The target is the GrdX protein from Bacillota: MLLLTNNEKFKQIENELNSNKLNLEYQDITYIEILEKARDLIHKGYKLLTHPLYGSVKPNETLYRSVVLEEAEEFDIQSLLLIEEAIVTAEKFKKNKMTPNWTESVKDDFRVIDFDLIKKTIDRIFQ

Our starting design is a 75-residue minibinder: GEDEVRKEAFSLILELIDLLSEVEAGKATEETPKKLEDLVKRFEKLIEENPEYSDLLEFYMFIFFAFAAEIEKLQ

Structure prediction before any mutation:
């Protein structure tokens, strides 16, 4: 399994992720670029284990996005439909609303929110 | 100060995410609506007491009430 994220907070628990066979793929890229990379992985035979717009945080409210994927035996059309809808939604919000230029403290709060949401989801997957 | 208000808004969001996680896991109890009401009242009080930081709190408010609505929907 793969955790694809632009949230550097996950680097702090990489050993824990690896012990659950969850490989960290960190990249210093935009929210939308994370979704686009997830789409590329789906075309290579991965499936989504998390909703790409997971949580209630709107695309224009955060800089951070994390996605959990797993290799599938066959192409997963449901994952493709979800990621394409997420990309369209994210692009629509970016065009219509600006993400505020927040201080480092506010950005770090959203890194922690994203981390907390995804960590809880990961813990539920691995029980 | 501004940093203290930000930290309190953030802390309330983390408590709300914890509550959402419990509800998503099927662990809601009879106390869940009361916990949600308490968090909402605390956030509303924070907004009321700090009108000078309304631009900052507006952003946290959107997130807070989005999660609160999700908890209500799941119940």
């Amino acid at each position: 399994m793969l955790l694809l994220t632009n949230n550097e907070k996950f680097k702090q628990i990489e050993n824990e992720l690896n012990s659950n066979k969850l490989n960290l793929e960190y990249q210093d890229i935009t929210y939308i670029e994370i979704l686009e990379k997830a789409r590329d992985l789906i075309h290579k035979g991965y499936k989504l284990l998390t909703h790409p717009l997971y949580g209630s945080v709107k695309p224009n409210e955060t800089l951070y996005r994390s996605v959990v994927l797993e290799e599938a035996e066959e192409f997963d059309i449901q994952s493709l439909l979800l990621i394409e809808e997420a990309i369209v939604t994210a692009e629509k919000f970016k065009k219509n609303k600006m993400t505020p230029n927040w201080t480092e403290s506010v950005k770090d709060d959203f890194r922690v929110i994203d981390f907390d949401l995804i960590k809880k989801t990961i813990d539920r997957i691995f029980q | 100060g501004e940093d203290e208000v930000r930290k309190e808004a953030f802390s309330l969001i983390l408590e709300l995410i914890d509550l959402l996680s419990e509800v998503e896991a099927g662990k809601a109890t009879e106390e869940t609506p009361k916990k949600l009401e308490d968090l909402v009242k605390r956030f509303e009080k924070l907004i009321e007491e700090n009108p000078e930081y309304s631009d900052l709190l507006e952003f946290y408010m959107f997130i807070f009430f989005a999660f609160a609505a999700e908890i209500e929907k799941l119940q």

Every structure here is a prediction, and every binding outcome is computed from those structures rather than measured.

## Mutant 1: R6H+F67N

We begin with R6H+F67N, on the binder's first and third helices, and predicted binding is sharply reduced. In the starting design, our template, R6 forms a salt bridge with target D109, while F67 rests against target S56, V57 and L117. The mutant cannot be placed reliably on GrdX. Losing either the charge or the hydrophobic ring could be responsible.

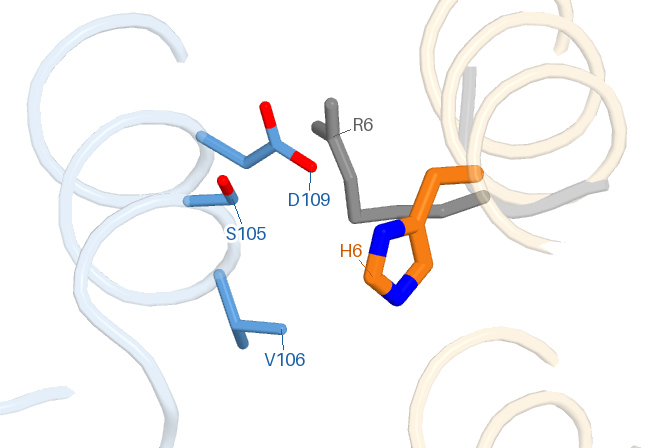
R6H laid onto the template's pose, with the old side chain in gray, the new in orange, and target S105, V106 and D109 in blue. Throughout, dashed lines are the polar contacts of just the one model drawn; the text follows the consensus of the predictions, so the two can differ.

## Mutant 2: Y60H

Next comes Y60H, on helix 3, and predicted affinity is much lower. The tyrosine lies against target D109 and hydrogen bonds to it; with histidine, no convincing complex emerges. The shorter side chain probably cannot reach the same partner.

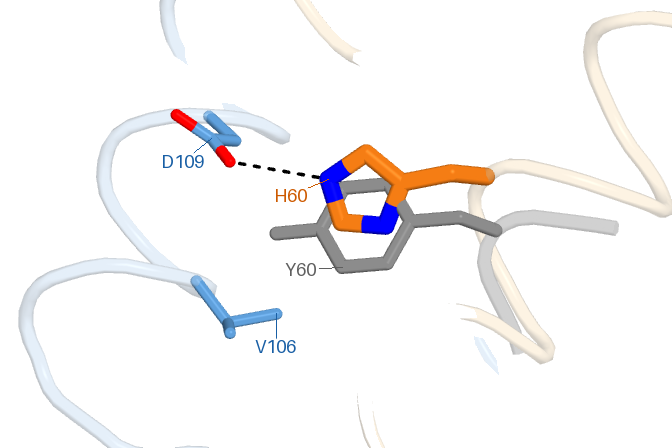
Y60H beside target V106 and D109.

## Mutant 3: L14M

With L14M, on helix 1, predicted binding is improved. Leucine only grazes target V112 and D116, whereas methionine settles against both, presumably because it is longer and more flexible. Binder F67 loses its contact with target S56 along the way. We carry L14M forward in the new template.

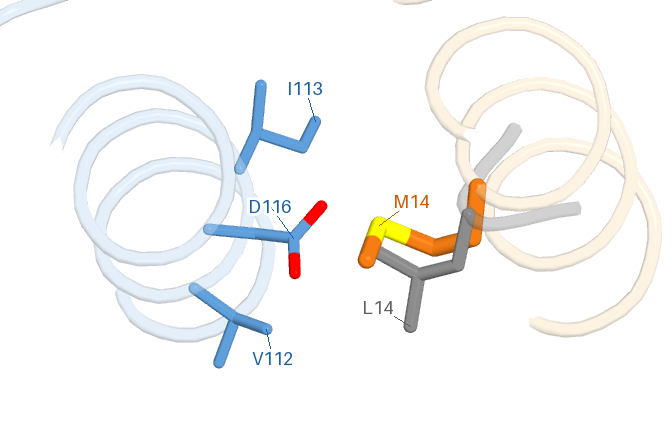
L14M with target V112, I113 and D116.

## Mutant 4: F10Y

One turn back along helix 1, F10Y greatly reduces predicted binding. Phenylalanine sits against target D109, V112 and I113, but the tyrosine mutant finds no dependable placement. The only addition is a hydroxyl, which suggests that this largely hydrophobic spot cannot take the extra length or polarity.

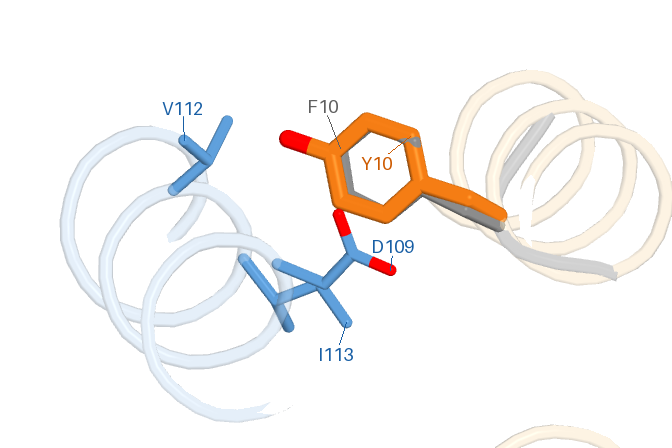
F10Y overlaid on the template's pose, near target D109, V112 and I113.

## Mutant 5: F10Y+F59Y

For F10Y+F59Y, predicted affinity is again far lower. In the template, F59 on helix 3 touches target P100, W102 and F110; the mutant's contacts are uncertain. Since F10Y does comparable damage alone, we learn little about tyrosine at position 59.

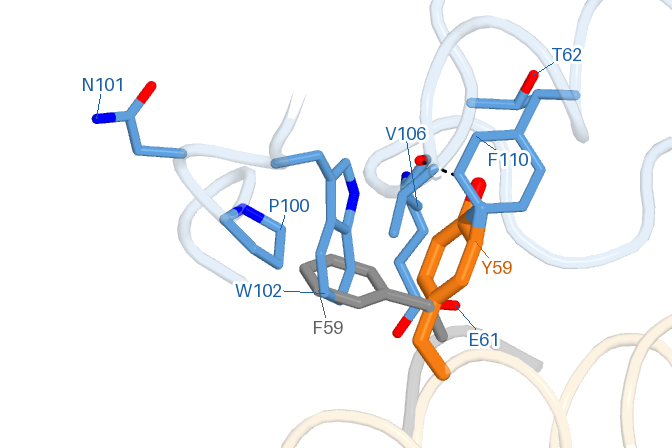
F59Y among target residues including P100, W102 and F110.

## Mutant 6: S21D+Y60F

Now take S21D+Y60F: predicted binding is strongly reduced. Binder S21, on helix 1, normally touches target K120, and Y60 meets target D109 and F110. Phenylalanine lacks the hydroxyl that bonds to D109, a plausible cause, but with two swaps and no trustworthy model of the complex we cannot be sure.

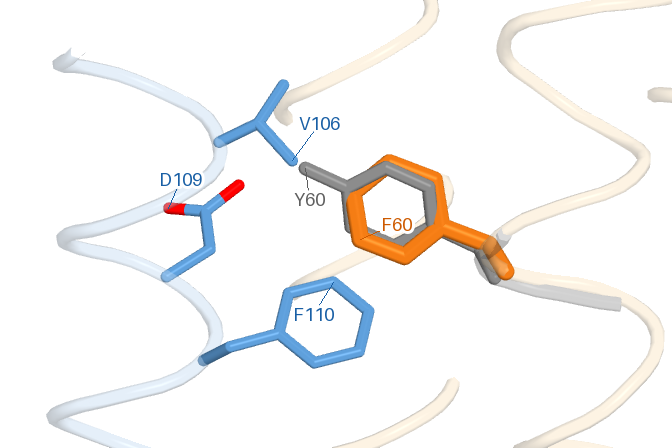
Y60F superimposed on the template's pose, with target V106, D109 and F110.

## Mutant 7: M14Y+S21W

M14Y+S21W puts two aromatic residues on helix 1 and leaves predicted binding essentially unchanged. Y14 hydrogen bonds to target D116 and the backbone of V112, and W21 leans on target D116 and K120. But the binder shifts, separating its I17 from target L117 and its D18 from target K120. Gains and losses may cancel, and we keep the template.

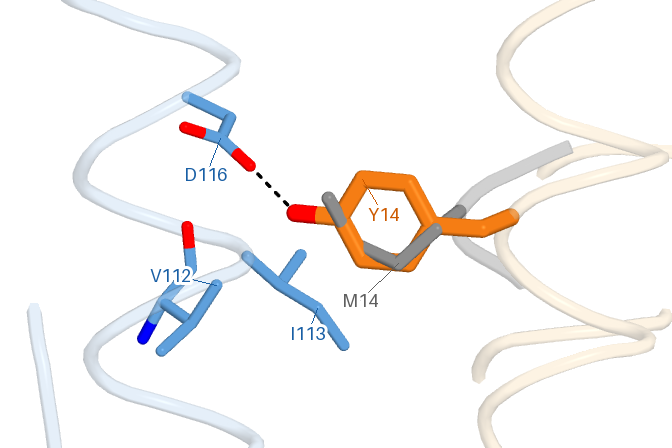
M14Y next to target V112, I113 and D116.

## Mutant 8: F62I

After F62I, on helix 3, predicted affinity is about the same. The ring lies against target E61, while isoleucine merely brushes E61 and M98. That packing apparently contributes little, and the swap is not kept.

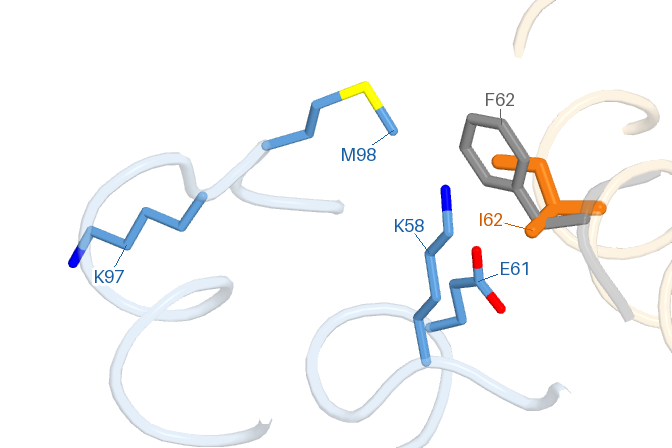
F62I with target K58, E61, K97 and M98.

## Mutant 9: R6M+F59V

The pair R6M+F59V lowers predicted affinity. Methionine keeps neither the arginine's salt bridge to target D109 nor its contact with S105. Valine still reaches target W102, but not P100 or F110. A new hydrogen bond from binder E70 to target S56 does not seem to compensate, though this mutant cannot tell us which swap costs more.

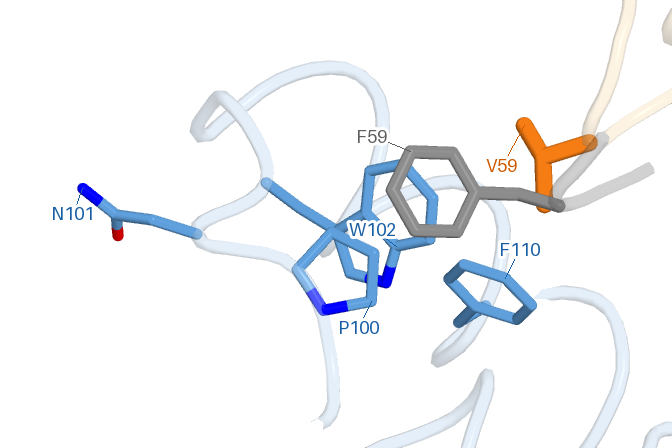
F59V facing target P100, N101, W102 and F110.

## Mutant 10: R6V

Here R6V stands alone, and predicted binding is severely reduced. A long, positive side chain paired with target D109 gives way to a short, neutral one, and the binder no longer has a clear position on GrdX. The salt bridge likely matters, and valine's poor fit in helices may add to the cost.

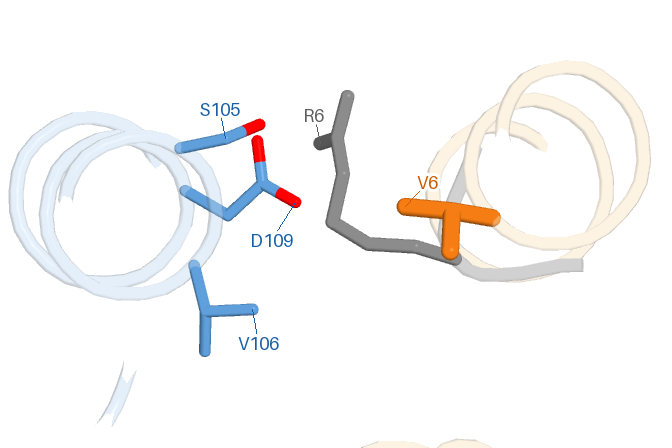
R6V near target S105, V106 and D109.

## Mutant 11: S21Y

With S21Y, predicted binding is effectively unchanged. Tyrosine touches target K120 just as serine does, and binder E70 picks up a hydrogen bond to target S56. There seems to be room at position 21 but little reward for bulk, so the template stays.

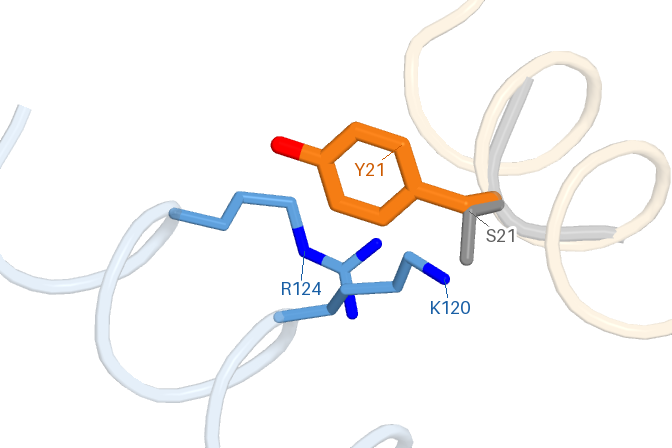
S21Y alongside target K120 and R124.

## Mutant 12: F10N+E24K

Two swaps on helix 1, F10N+E24K, give much lower predicted affinity. The template's E24 hydrogen bonds to target Y54 and pairs with R124, which a lysine would be expected to repel. Asparagine, meanwhile, offers little hydrophobic surface to target V112 and I113. Either could explain the drop, and the mutant's structure is too uncertain to help.

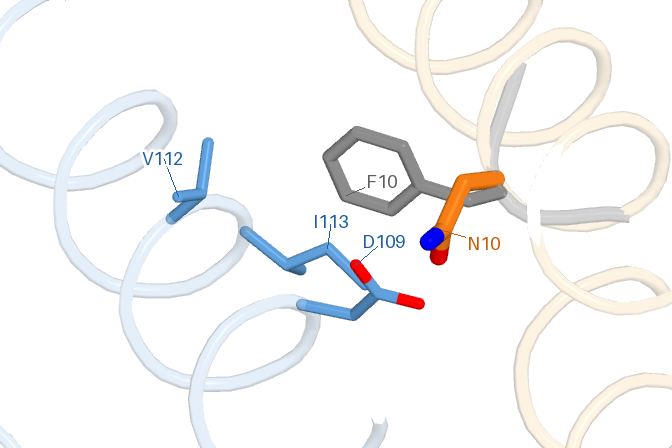
F10N mapped onto the template's pose, by target D109, V112 and I113.

## Mutant 13: F10L+Y60F

F10L+Y60F also reduces predicted binding by a wide margin. L10 keeps all three of the phenylalanine's target partners, D109, V112 and I113. F60 still touches target D109 but loses the hydrogen bond and the contact with F110. That points toward the missing hydroxyl, although the swap is not isolated.

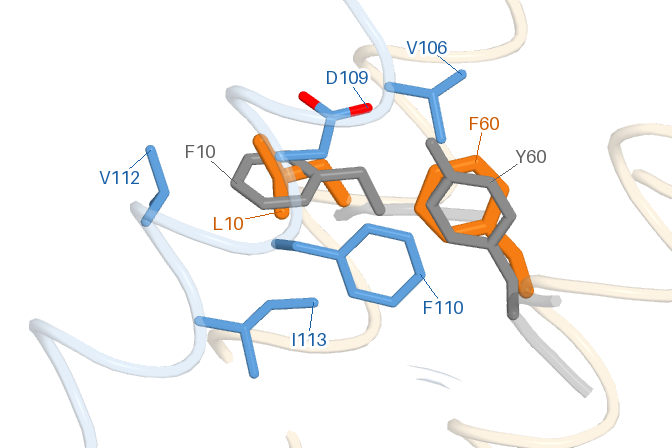
F10L+Y60F with target V106, D109, F110, V112 and I113.

## Mutant 14: I63W

On helix 3, I63W leaves predicted affinity roughly level. Isoleucine contacts target F110, and tryptophan adds V57 and I113, while binder F59 replaces F62 against target E61. Touching more residues brings no clear benefit here, and we stay with isoleucine.

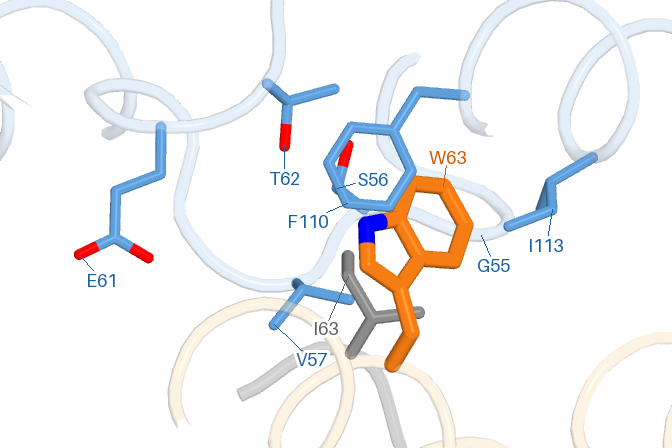
I63W among target residues including V57, E61, F110 and I113.

## Mutant 15: F10L+S21D

When the swaps are F10L+S21D, predicted affinity is higher. L10 holds on to target D109 and I113 while letting go of V112. D21 retains the contact with target K120 and adds a salt bridge to R124, and binder F67 now reaches target I113. The new charge pair is an attractive explanation, though leucine may contribute too. Both swaps join the template. Each fared badly alongside Y60F, which deepens our suspicion of that swap.

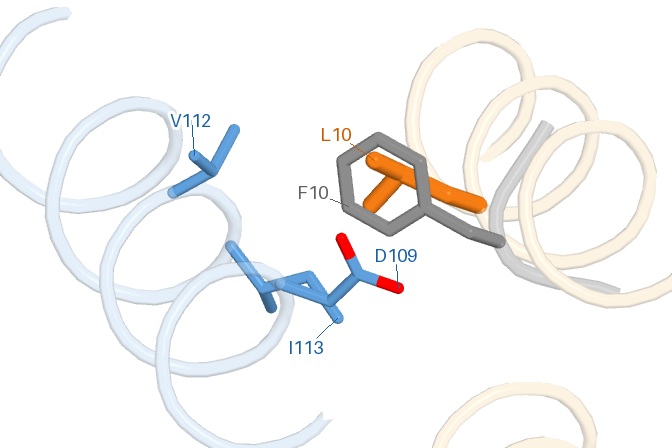
F10L against target D109, V112 and I113.

## Mutant 16: E48R+F59A

Against this new template, E48R+F59A leaves predicted binding about unchanged. Position 48, on helix 2, makes no lasting contact with GrdX either way. Alanine at 59 keeps target W102 but gives up P100 and F110. The ring thus looks more dispensable than its contacts suggest, unless R48 compensates indirectly. Neither swap is retained.

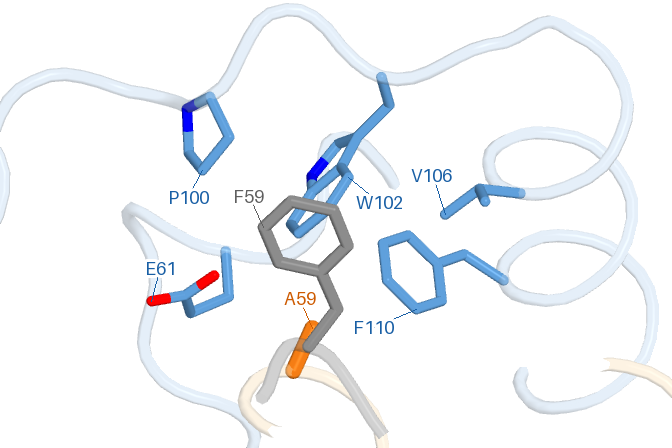
F59A with target E61, P100, W102, V106 and F110.

## Mutant 17: D18G+D21F

D18G+D21F removes two acids from helix 1, and predicted binding is reduced. F21 spreads across target L117, K120 and R124, but the salt bridges from binder D18 to K120 and binder D21 to R124 are gone. Packing seems a poor substitute for charge, and glycine may also loosen the helix.

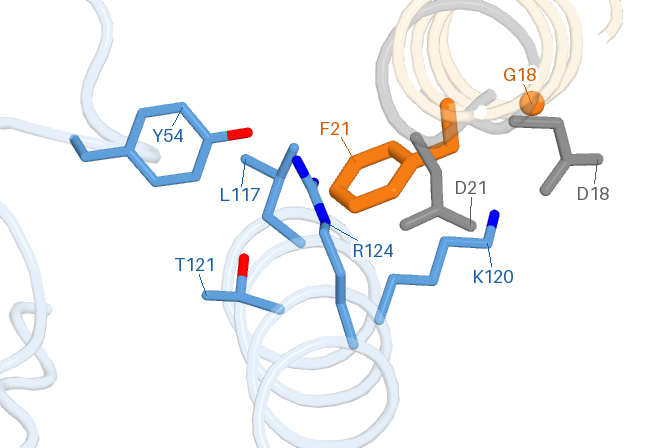
D18G+D21F near target Y54, L117, K120, T121 and R124.

## Mutant 18: D21Q+F62R

With D21Q+F62R, we see lower predicted affinity. Glutamine turns the salt bridge with target R124 into a hydrogen bond, while R62 gains a salt bridge with target E61. Nearby, binder F59 loses target P100 and binder Y60 loses target F110. The new charge pair apparently does not repay these losses.

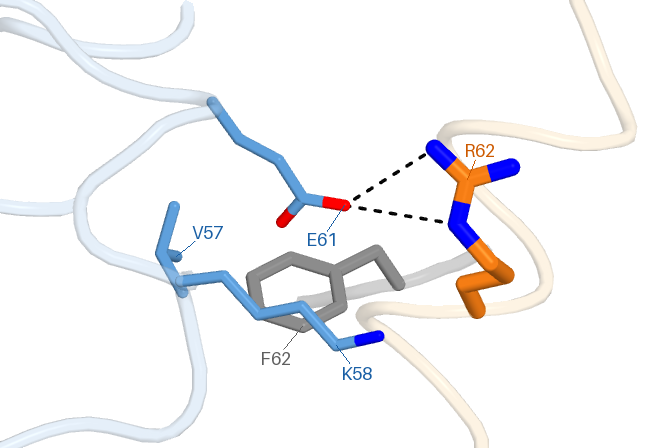
F62R beside target V57, K58 and E61.

## Mutant 19: D21L

The single swap D21L makes predicted affinity far lower. Leucine still touches target K120 but cannot form the salt bridge to R124, and binder M14 slips away from target V112. This is our most direct evidence that the template benefits from an acid at position 21.

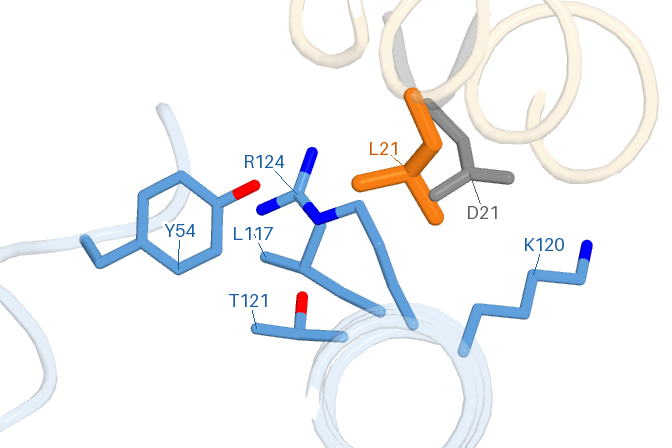
D21L with target Y54, L117, K120, T121 and R124.

## What GrdX wants from a binder

The best design carries F10L+L14M+S21D, and its predicted binding is greatly improved over the start, with a confidently modelled interface.

Here is its sequence: GEDEVRKEALSLIMELIDLLDEVEAGKATEETPKKLEDLVKRFEKLIEENPEYSDLLEFYMFIFFAFAAEIEKLQ

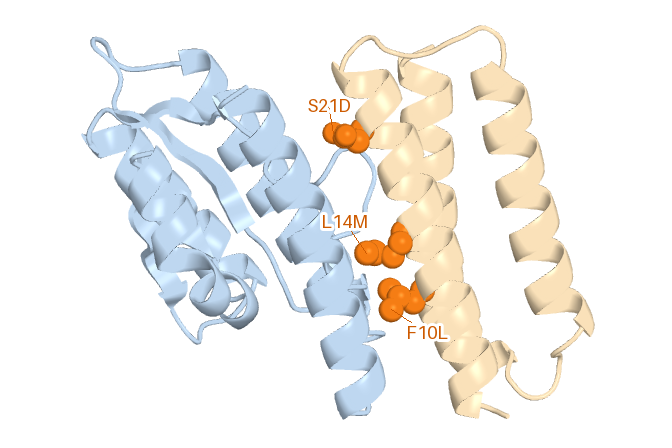
The final complex, with GrdX in pale blue, the binder in pale orange, and the F10L+L14M+S21D side chains as orange spheres.

The predictions favor a binder whose helices 1 and 3 cover a hydrophobic patch and satisfy the charges at both ends. At one end, target D109 takes a salt bridge from binder R6 and a hydrogen bond from binder Y60. Every mutant that alters either has lower predicted affinity. At the other end, target K120 and R124 pair with the binder's acids D18, D21 and E24, with the clearest evidence for D21.

Between them, the predictions favor hydrophobic side chains: leucine or phenylalanine at binder position 10 against target I113, and methionine at 14 reaching target V112 and D116. Binder I13, I17, I63 and F67 complete the cover over target V57, F110, I113 and L117, while positions 59 and 62 appear more forgiving.

What they disfavor is a polar group at position 10, the loss of either partner of target D109, or a neutral replacement for D21. And larger rings at positions 14, 21 or 63 bring no predicted gain, even when they touch more of the target.